Antibody substitutions at a helical site on Paenibacillus hemerythrin

The site on this hemerythrin from Paenibacillus poses a problem of mixed chemistry. Its helices present nonpolar and aromatic side chains among acidic ones, so an antibody must cover the greasy surface without leaving nearby charges stripped of water and unpaired. All structures and binding outcomes here are computed predictions, and none comes from an assay.

Target sequence: MSMPCKSQANSEIAPEAELPKLLDRLKQDHAELLQVLMDLENQASQTEREADKNHAMVSLLHLRLWTLGFKEELNRHSEWEERELFPLLNICCQGHNTLSATPTLCDLEKDHELAMNYMDTFLRAVHALKSDSEAMPMKQAASYLTYACRILIKHLEQEEKLIYPLTEQVSTDTSYFSYD

Starting antibody Fv: VH: QVQLVQSGAEVKKPGASVKVSCKASGYYITAYDIHWVRQAPGQGLEWMGTINPKDGKPNYAQKFQGRVSMTRDTSTSTVYMELSSLRYEDTAVYYCARDNMPALIRDVLGAPGYILYWGQGTLVTVSS VL: QSVLTQPASVSGSPGQSITISCTGTSSDVGGDGAISWYQQHPGKAPKLMIYEDSFRPSGVSSRFSGSKSGNTASLTISGLQAEDEADYYCFSEISGGTFVFGGGTKLTVL

Computed backbone of the complex, before any changes:
């Protein structure tokens, strides 16, 4: 997830008149993403404890498919945030945001990058498994996904808490937004 | 903890309608589809349809097309199944059940759903 | 209405293994779809035993296993116990977001 770092007027962007609708979408998207992450985390943790190697392998292949689908939807959500939401909130990791939360948002973006790296590591680990692989590589593969899910759950839960104060500042001072 | 709590038993006359509710808790209702399944006394399970709670779009079994309506109210986390023009053979226990394939990634995976969480069942009796 | 064929009944003695079949077509059981299996005791809601052909949910005994070959899915119960006596249903998507249960199999433990 990349945040814009330029102070830019948003008067030409149609979505700026719809800030309350964008915040509703953020909340709904995060709720749905969190639900899938909790389910993925549970399944990955169960796979770490699976004693039957054949069942563990089937579980990992299933989790690989779910992770690929989830990554696609997470990327779509992040791109929407970067194109539509963050510019209206004037969010920047090192920019001209008047709130002292800028370093905290950059820290959350690092957490997102770390979690994606763990998901990619999980995918590579599963790709490297063979029918005669030992149990420890399977357990290790599952642990990468477990960790990625835990990082992302925390990230999404905290992101809304950091964004809310920015919406209060923007909504009180701008004539470019239209509220319903 | 996921729960599906259904409305209570009903007695209806032939030709009437019944509307069964199913209140979901412990998860965000728009994340998963809801199945409706019935079971007549001494008979097997019969799939009636699904509803996607996000957009309210249902899919009905052909047998019930024209008599069944599945709806939802996301603000109360509740889905509904209404069966009209009731007949004696509609006497059954009606279940709501949550599909465990996330709606978010269903189209990407192309995998069919399966049911993990069931409501307690609602007995509908059609008698004169 | 069921397009999934199950035997009406099967029986076994405690400690034995039994297998329940679910036969469909290449467009449901044999296709890209996946089979799930449900156990139902009298008066209770069904319980998921196997999903995605062979995957066991948390809390289901490893005595239960699933497999699929061609157009036939199989549920196998090893080390049969008295509490395994129940009705068993397979479940599959058949087309365009529609689903079907098999006719059900009554398992009797002798």
């Amino acid at each position: 997830m990349s945040m814009p770092c330029k102070s830019q007027a948003n008067s030409e962007i149609a979505p700026e008149a719809e800030l309350p609708k964008l915040l509703d979408r953020l909340k709904q998207d995060h709720a749905e993403l969190l639900q899938v992450l909790m389910d993925l985390e549970n399944q990955a943790s169960q796979t770490e404890r699976e004693a039957d190697k054949n069942h563990a392998m089937v579980s990992l292949l299933h989790l690989r498919l779910w992770t690929l689908g989830f990554k696609e939807e997470l990327n779509r959500h992040s791109e929407w945030e970067e194109r539509e939401l963050f510019p209206l909130l004037n969010i920047c990791c090192q920019g001209h945001n008047t709130l002292s939360a800028t370093p905290t948002l950059c820290d959350l973006e690092k957490d997102h990058e770390l979690a994606m790296n763990y998901m990619d590591t999980f995918l590579r680990a599963v790709h490297a498994l063979k029918s005669d692989s030992e149990a420890m590589p399977m357990k290790q593969a599952a642990s990468y996904l477990t960790y990625a899910c835990r990082i992302l759950i925390k990230h999404l839960e905290q992101e809304e808490k950091l964004i809310y104060p920015l919406t209060e500042q923007v909504s009180t001072d701008t004539s470019y937004f239209s509220y319903d | 903890q996921v729960q599906l709590v259904q409305s209570g038993a009903e007695v209806k006359k032939p030709g009437a309608s019944v509307k069964v509710s199913c209140k979901a808790s412990g998860y965000y209702i728009t994340a998963y589809d809801i199945h409706w399944v019935r079971q007549a006394p001494g008979q097997g399970l019969e799939w009636m349809g699904t509803i996607n709670p996000k957009d309210g779009k249902p899919n009905y079994a052909q047998k019930f097309q024209g008599r069944v309506s599945m709806t939802r109210d996301t603000s109360t986390s509740t889905v509904y199944m209404e069966l009209s023009s009731l007949r004696y053979e509609d006497t059954a226990v009606y279940y709501c059940a949550r599909d465990n394939m996330p709606a978010l990634i269903r189209d990407v995976l192309g995998a069919p759903g399966y049911i993990l969480y069931w409501g307690q069942g609602t007995l509908v009796t059609v008698s004169s | 209405q069921s397009v999934l064929t199950q035997p009406a009944s099967v029986s076994g003695s405690p400690g034995q293994s039994i297998t329940i079949s679910c036969t469909g077509t290449s467009s449901d059981v044999g296709g890209d779809g996946a089979i799930s299996w449900y156990q139902q005791h009298p008066g209770k809601a069904p319980k998921l035993m196997i999903y995605e052909d062979s995957f066991r949910p948390s809390g289901v005994s490893s005595r239960f296993s699933g497999s699929k070959s061609g157009n036939t899915a199989s549920l196998t119960i090893s080390g049969l116990q008295a509490e395994d006596e129940a009705d068993y249903y397979c479940f599959s998507e058949i087309s365009g977001g529609t689903f079907v249960f098999g006719g059900g199999t009554k398992l009797t433990v002798l």

Numbering is sequential along each chain. Antibody residues are marked heavy-chain or light-chain, and unmarked residues belong to the target. Each variant is compared with the baseline, the best design up to that point.

1. Heavy-chain V108T alters a CDR-H3 valine that packs against G69. As long as it is included, the binder is predicted to outbind the baseline by a wide margin, and this variant becomes the baseline. The threonine rests on E72, while heavy-chain L109 moves from L65 to L68 and heavy-chain Y27 replaces heavy-chain Y32 against Q35. Threonine keeps valine's branched shape but adds a hydroxyl, which probably suits this charged edge of the site.

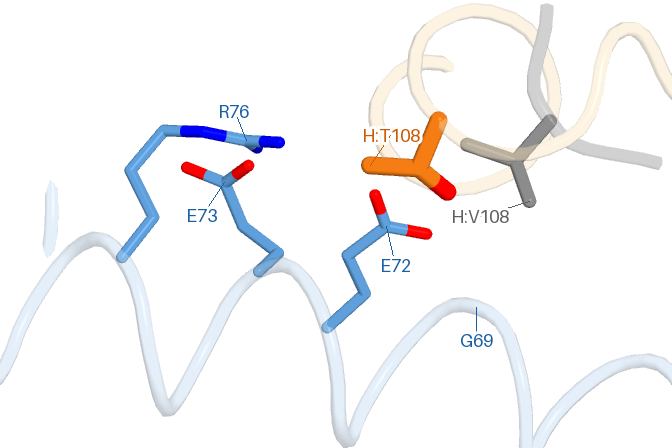
Heavy-chain V108T near G69, E72, E73 and R76, with the old side chain gray, the new one orange and target residues blue. These views use one predicted model apiece and draw its polar contacts as dashes; the description keeps to bonds found in a majority of the models.

2. Heavy-chain Y32K replaces a CDR-H1 tyrosine that hydrogen-bonds to D39. It likely leaves complex formation about the same, and the baseline stays. The lysine forms a salt bridge with D39 and packs on Q35, but heavy-chain K54 loses its salt bridge to D29. One polar partner for D39 appears to serve about as well as the other.

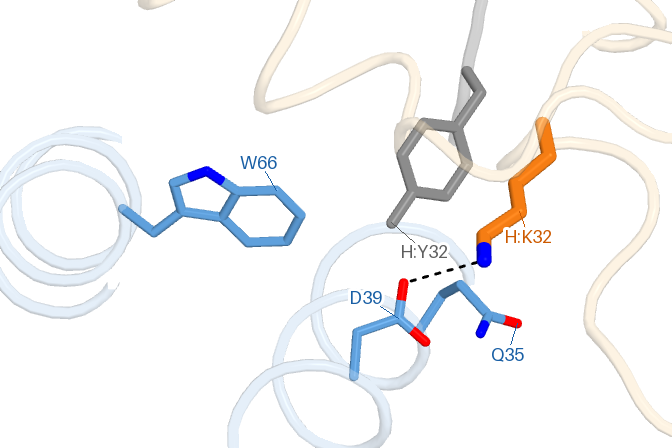
Heavy-chain Y32K with Q35, D39 and W66.

3. Heavy-chain T108K puts a long, positive side chain where threonine touches E72. This binder should bind far less avidly than the baseline, so threonine is kept. The lysine packs on E72 and E73 and pairs with E73, but it also comes close to the positive R76. Repulsion there, along with loss of the bridge from heavy-chain K54 to D29, may outweigh the new ion pair.

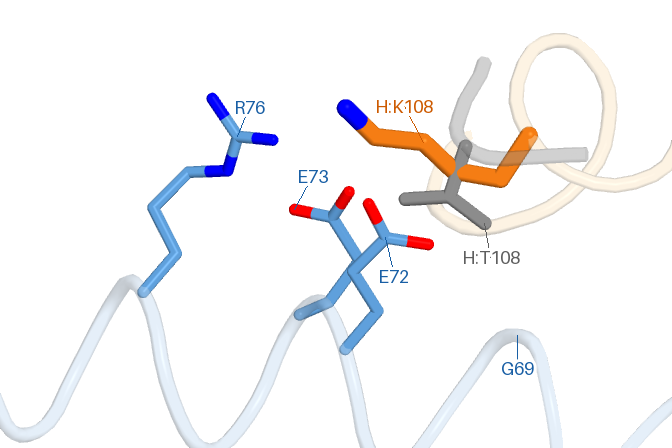
Heavy-chain T108K with G69, E72, E73 and R76.

4. Heavy-chain Y28S removes a CDR-H1 ring that lies against A31, Q35 and M38, at a residue whose backbone hydrogen-bonds to Q35. With it, the binder is expected to track the baseline closely, and it is not adopted. Serine gives up A31 and M38 but retains both the packing and the backbone bond at Q35, suggesting that the ring contributes little.

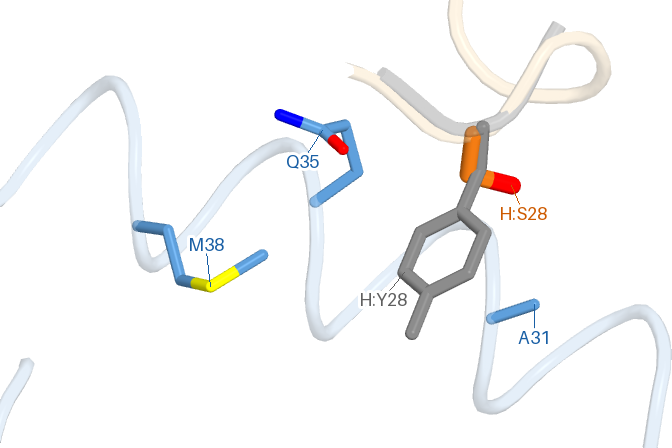
Heavy-chain Y28S with A31, Q35 and M38.

5. Heavy-chain Y28F takes only the hydroxyl from that same tyrosine on A31, Q35 and M38. It likely has little effect on complex formation, and tyrosine stays. Phenylalanine packs on A31 and again keeps the backbone bond to Q35. That bond is common to tyrosine, serine and phenylalanine, which may explain the tolerance.

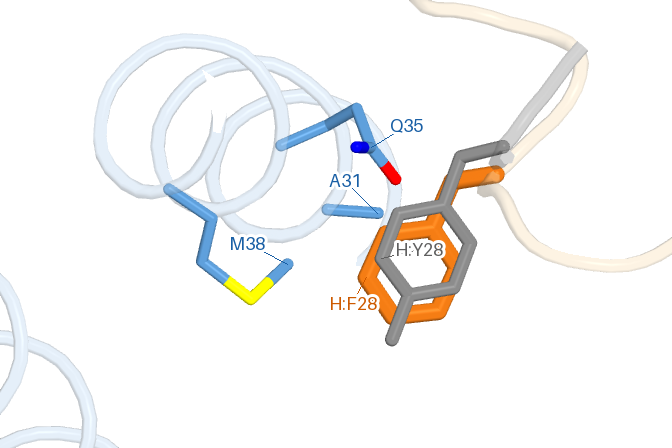
Heavy-chain Y28F with A31, Q35 and M38.

6. Light-chain F55N exchanges a CDR-L2 phenylalanine touching V58 for a small amide. The binder should bind more avidly than the baseline, and the substitution is carried forward. Asparagine still meets V58, and heavy-chain L109 and heavy-chain A111 both gain contact with L65. Removing the bulky ring may let CDR-H3 settle closer to that helix.

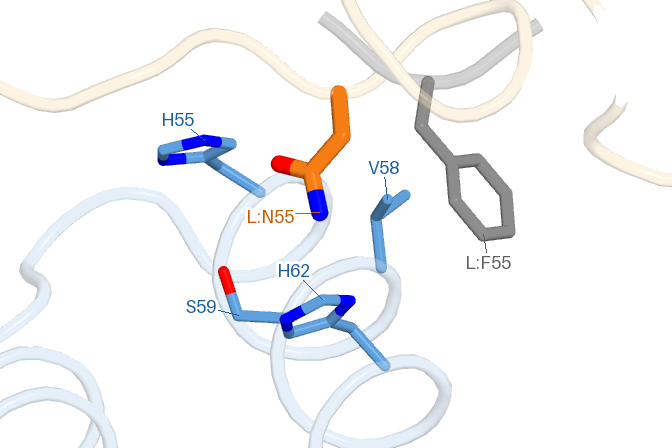
Light-chain F55N with H55, V58, S59 and H62.

7. Heavy-chain M101I changes a CDR-H3 methionine that packs against W66. With it included, the binder is predicted to fall far short of the baseline, so methionine remains. Isoleucine only grazes W66, heavy-chain L109 loses L68 and G69, and heavy-chain A111 loses L65. Despite some new packing elsewhere, the shorter, branched side chain seems to fit poorly where a flexible one reaches the tryptophan.

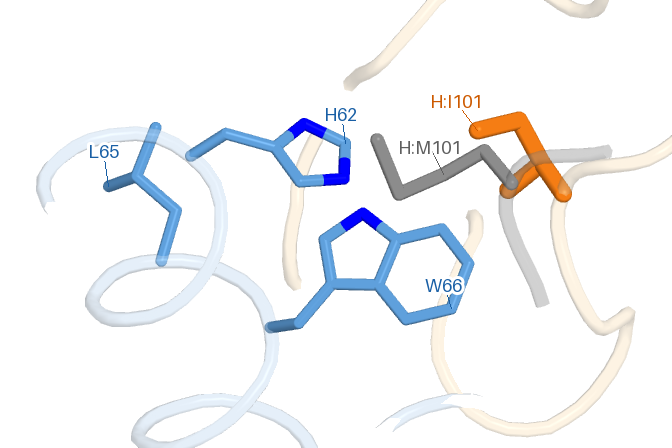
Heavy-chain M101I with H62, L65 and W66.

8. Heavy-chain Y114T shrinks a CDR-H3 tyrosine that only brushes H62. It likely disfavors complex formation strongly and is set aside. Threonine makes no lasting target contact, and heavy-chain A111 leaves L65. These small changes do not explain so large an effect; the ring may support the loop's shape.

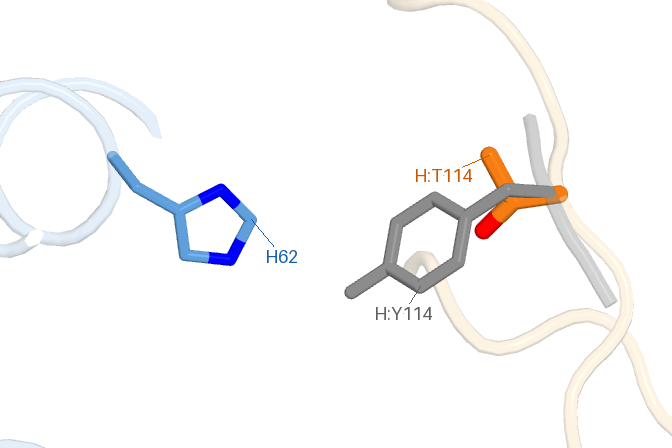
Heavy-chain Y114T with H62.

9. Heavy-chain L104I swaps isomers at a CDR-H3 position packed against E32, V36 and E73. This binder should bind about as avidly as the baseline, which is retained. Isoleucine touches the same residues, so nonpolar bulk probably matters more here than the position of the branch.

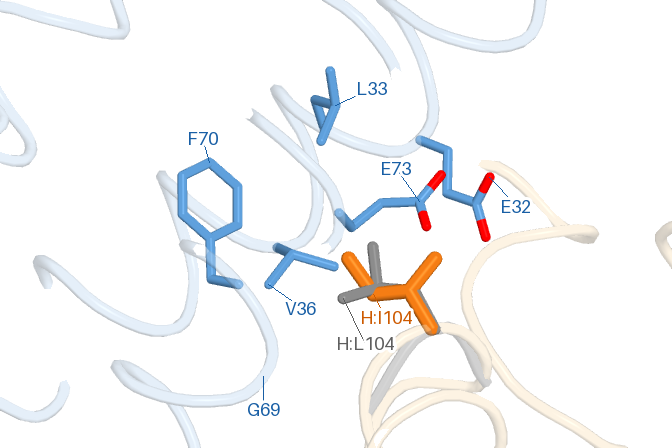
Heavy-chain L104I with E32, L33, V36, G69, F70 and E73.

10. Heavy-chain Y32I places an aliphatic side chain where tyrosine hydrogen-bonds to D39. As long as it is present, the binder is expected to underperform the baseline, and tyrosine is kept. Isoleucine packs on Q35 but offers D39 nothing. The antibody shifts on the target, gaining CDR-H1 contacts with Q28, L34 and M38 while CDR-H3 loses packing at L65, L68 and G69. Taken with the lysine variant, this suggests that D39 needs a hydrogen-bond donor.

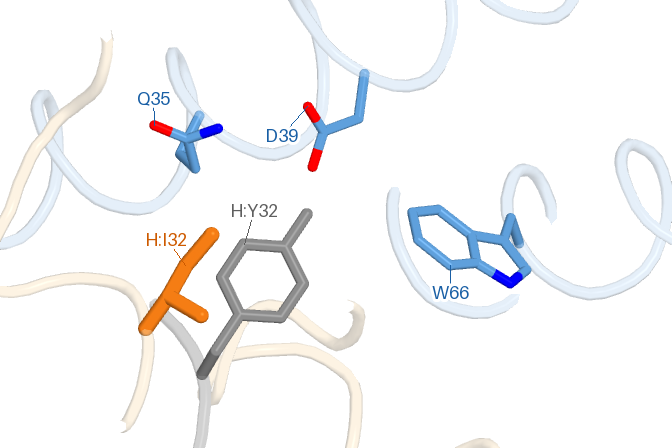
Heavy-chain Y32I with Q35, D39 and W66.

11. Heavy-chain N100W enlarges a CDR-H3 asparagine that is in marginal contact with W66. It likely hinders complex formation severely, and the baseline stands. Tryptophan packs on Q43 and W66 and hydrogen-bonds to H62, while heavy-chain A111 loses L65. The added contacts do not account for the result, though the large ring could strain the loop.

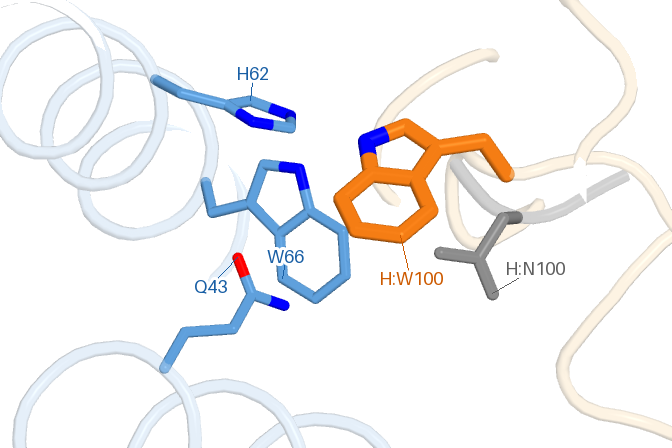
Heavy-chain N100W with Q43, H62 and W66.

12. Heavy-chain D33N neutralizes a CDR-H1 aspartate that has no steady contact with the target. The binder should bind about as avidly as the baseline, and aspartate stays. Asparagine makes no steady contact either, so this charge is probably too remote to matter.

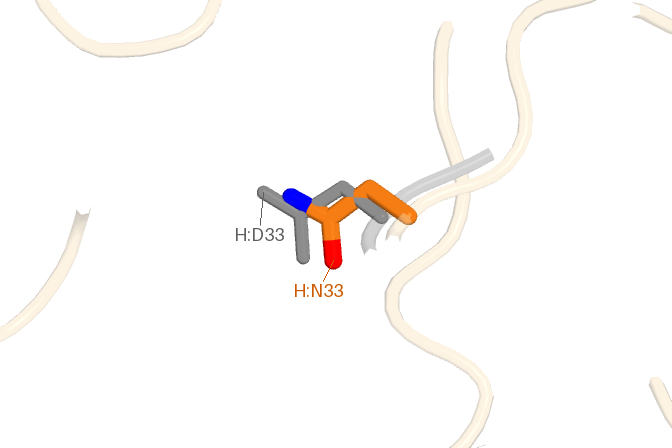
Heavy-chain D33N, with no target residue close enough to draw.

13. Heavy-chain L109T shortens a CDR-H3 leucine lying across L65, L68 and G69. With it, the binder is predicted to stay level with the baseline, and leucine is retained. Threonine holds only L65, but heavy-chain I105 gains F70, which may offset the lost packing.

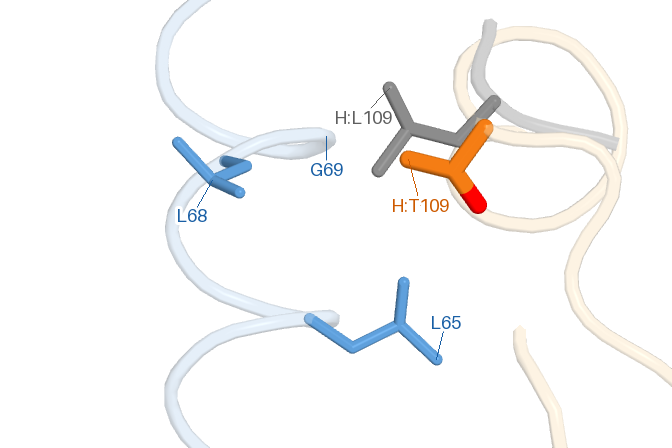
Heavy-chain L109T with L65, L68 and G69.

14. Light-chain S58N lengthens a CDR-L2 serine that just reaches Q46. It likely leaves complex formation essentially unaffected and is not carried forward. Asparagine hydrogen-bonds to Q46, but such a bond at the rim may do little more than replace one with water.

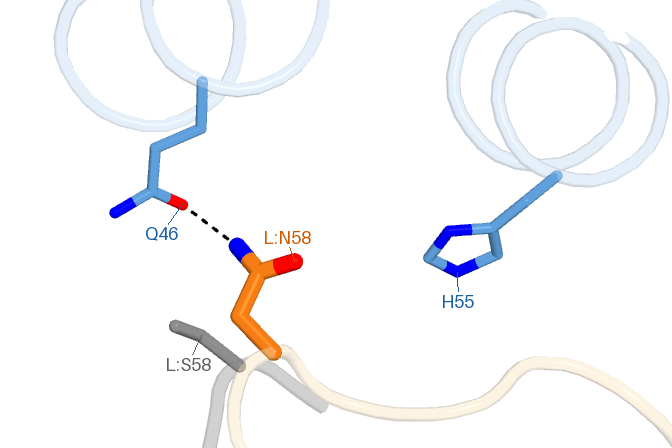
Light-chain S58N with Q46 and H55.

15. Heavy-chain D107R reverses the charge of a CDR-H3 aspartate with no steady target contact. This binder should bind more avidly than the baseline, and it becomes the new baseline. Arginine forms salt bridges with E32 and E73, and heavy-chain L104 gains F70, although heavy-chain A111 loses L65. The benefit plausibly comes from replacing a negative charge near these glutamates with a positive group long enough to span them.

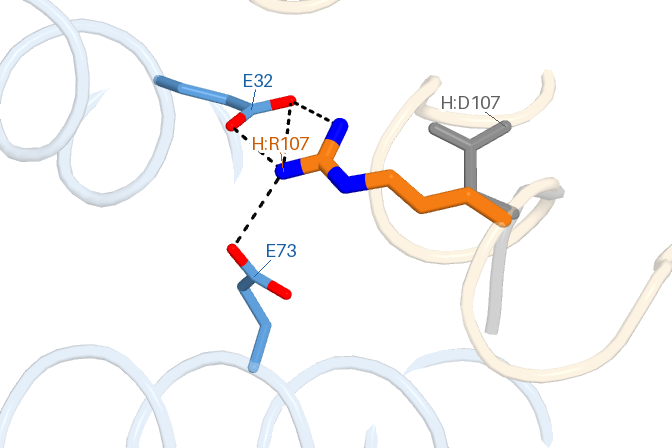
Heavy-chain D107R with E32 and E73.

The best design overall combines heavy-chain V108T, light-chain F55N and heavy-chain D107R. It is predicted to bind far better than the starting antibody, and its interface is modelled with confidence.

Final antibody Fv: VH: QVQLVQSGAEVKKPGASVKVSCKASGYYITAYDIHWVRQAPGQGLEWMGTINPKDGKPNYAQKFQGRVSMTRDTSTSTVYMELSSLRYEDTAVYYCARDNMPALIRRTLGAPGYILYWGQGTLVTVSS VL: QSVLTQPASVSGSPGQSITISCTGTSSDVGGDGAISWYQQHPGKAPKLMIYEDSNRPSGVSSRFSGSKSGNTASLTISGLQAEDEADYYCFSEISGGTFVFGGGTKLTVL

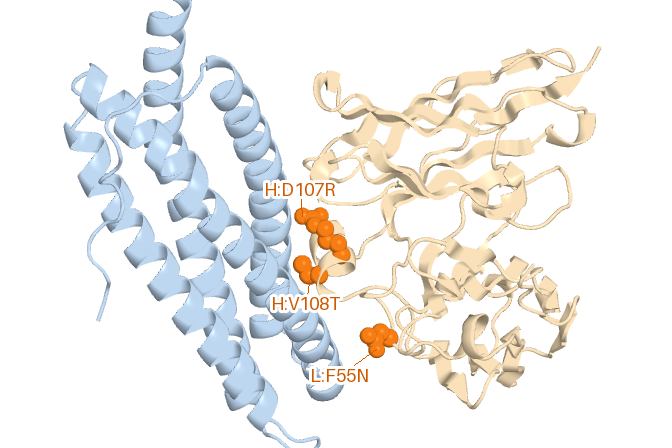
The final complex, with the target pale blue, the binder pale orange and side chains that differ from the start as orange spheres.

For this target, the predictions favor a nonpolar CDR-H3 core with well-placed polar groups around it. Heavy-chain P102, L104, I105 and L109 cover V36, W66, F70 and the stretch at L65, L68 and G69, with some latitude at heavy-chain positions 104 and 109. The acidic residues suit complementary partners: arginine at heavy-chain 107 for E32 and E73, heavy-chain K54 for D29 and E32, and a donor such as tyrosine or lysine at heavy-chain 32 for D39. Small polar side chains are favored at heavy-chain 108, against E72, and light-chain 55, against V58. Heavy-chain 28 bonds to Q35 through its backbone and accepts varied side chains.

The predictions argue against a positive charge near R76 and a purely nonpolar residue facing D39. They also favor keeping heavy-chain N100, M101 and Y114, where added bulk, branching and loss of the ring, respectively, are costly despite the modest contacts these residues make.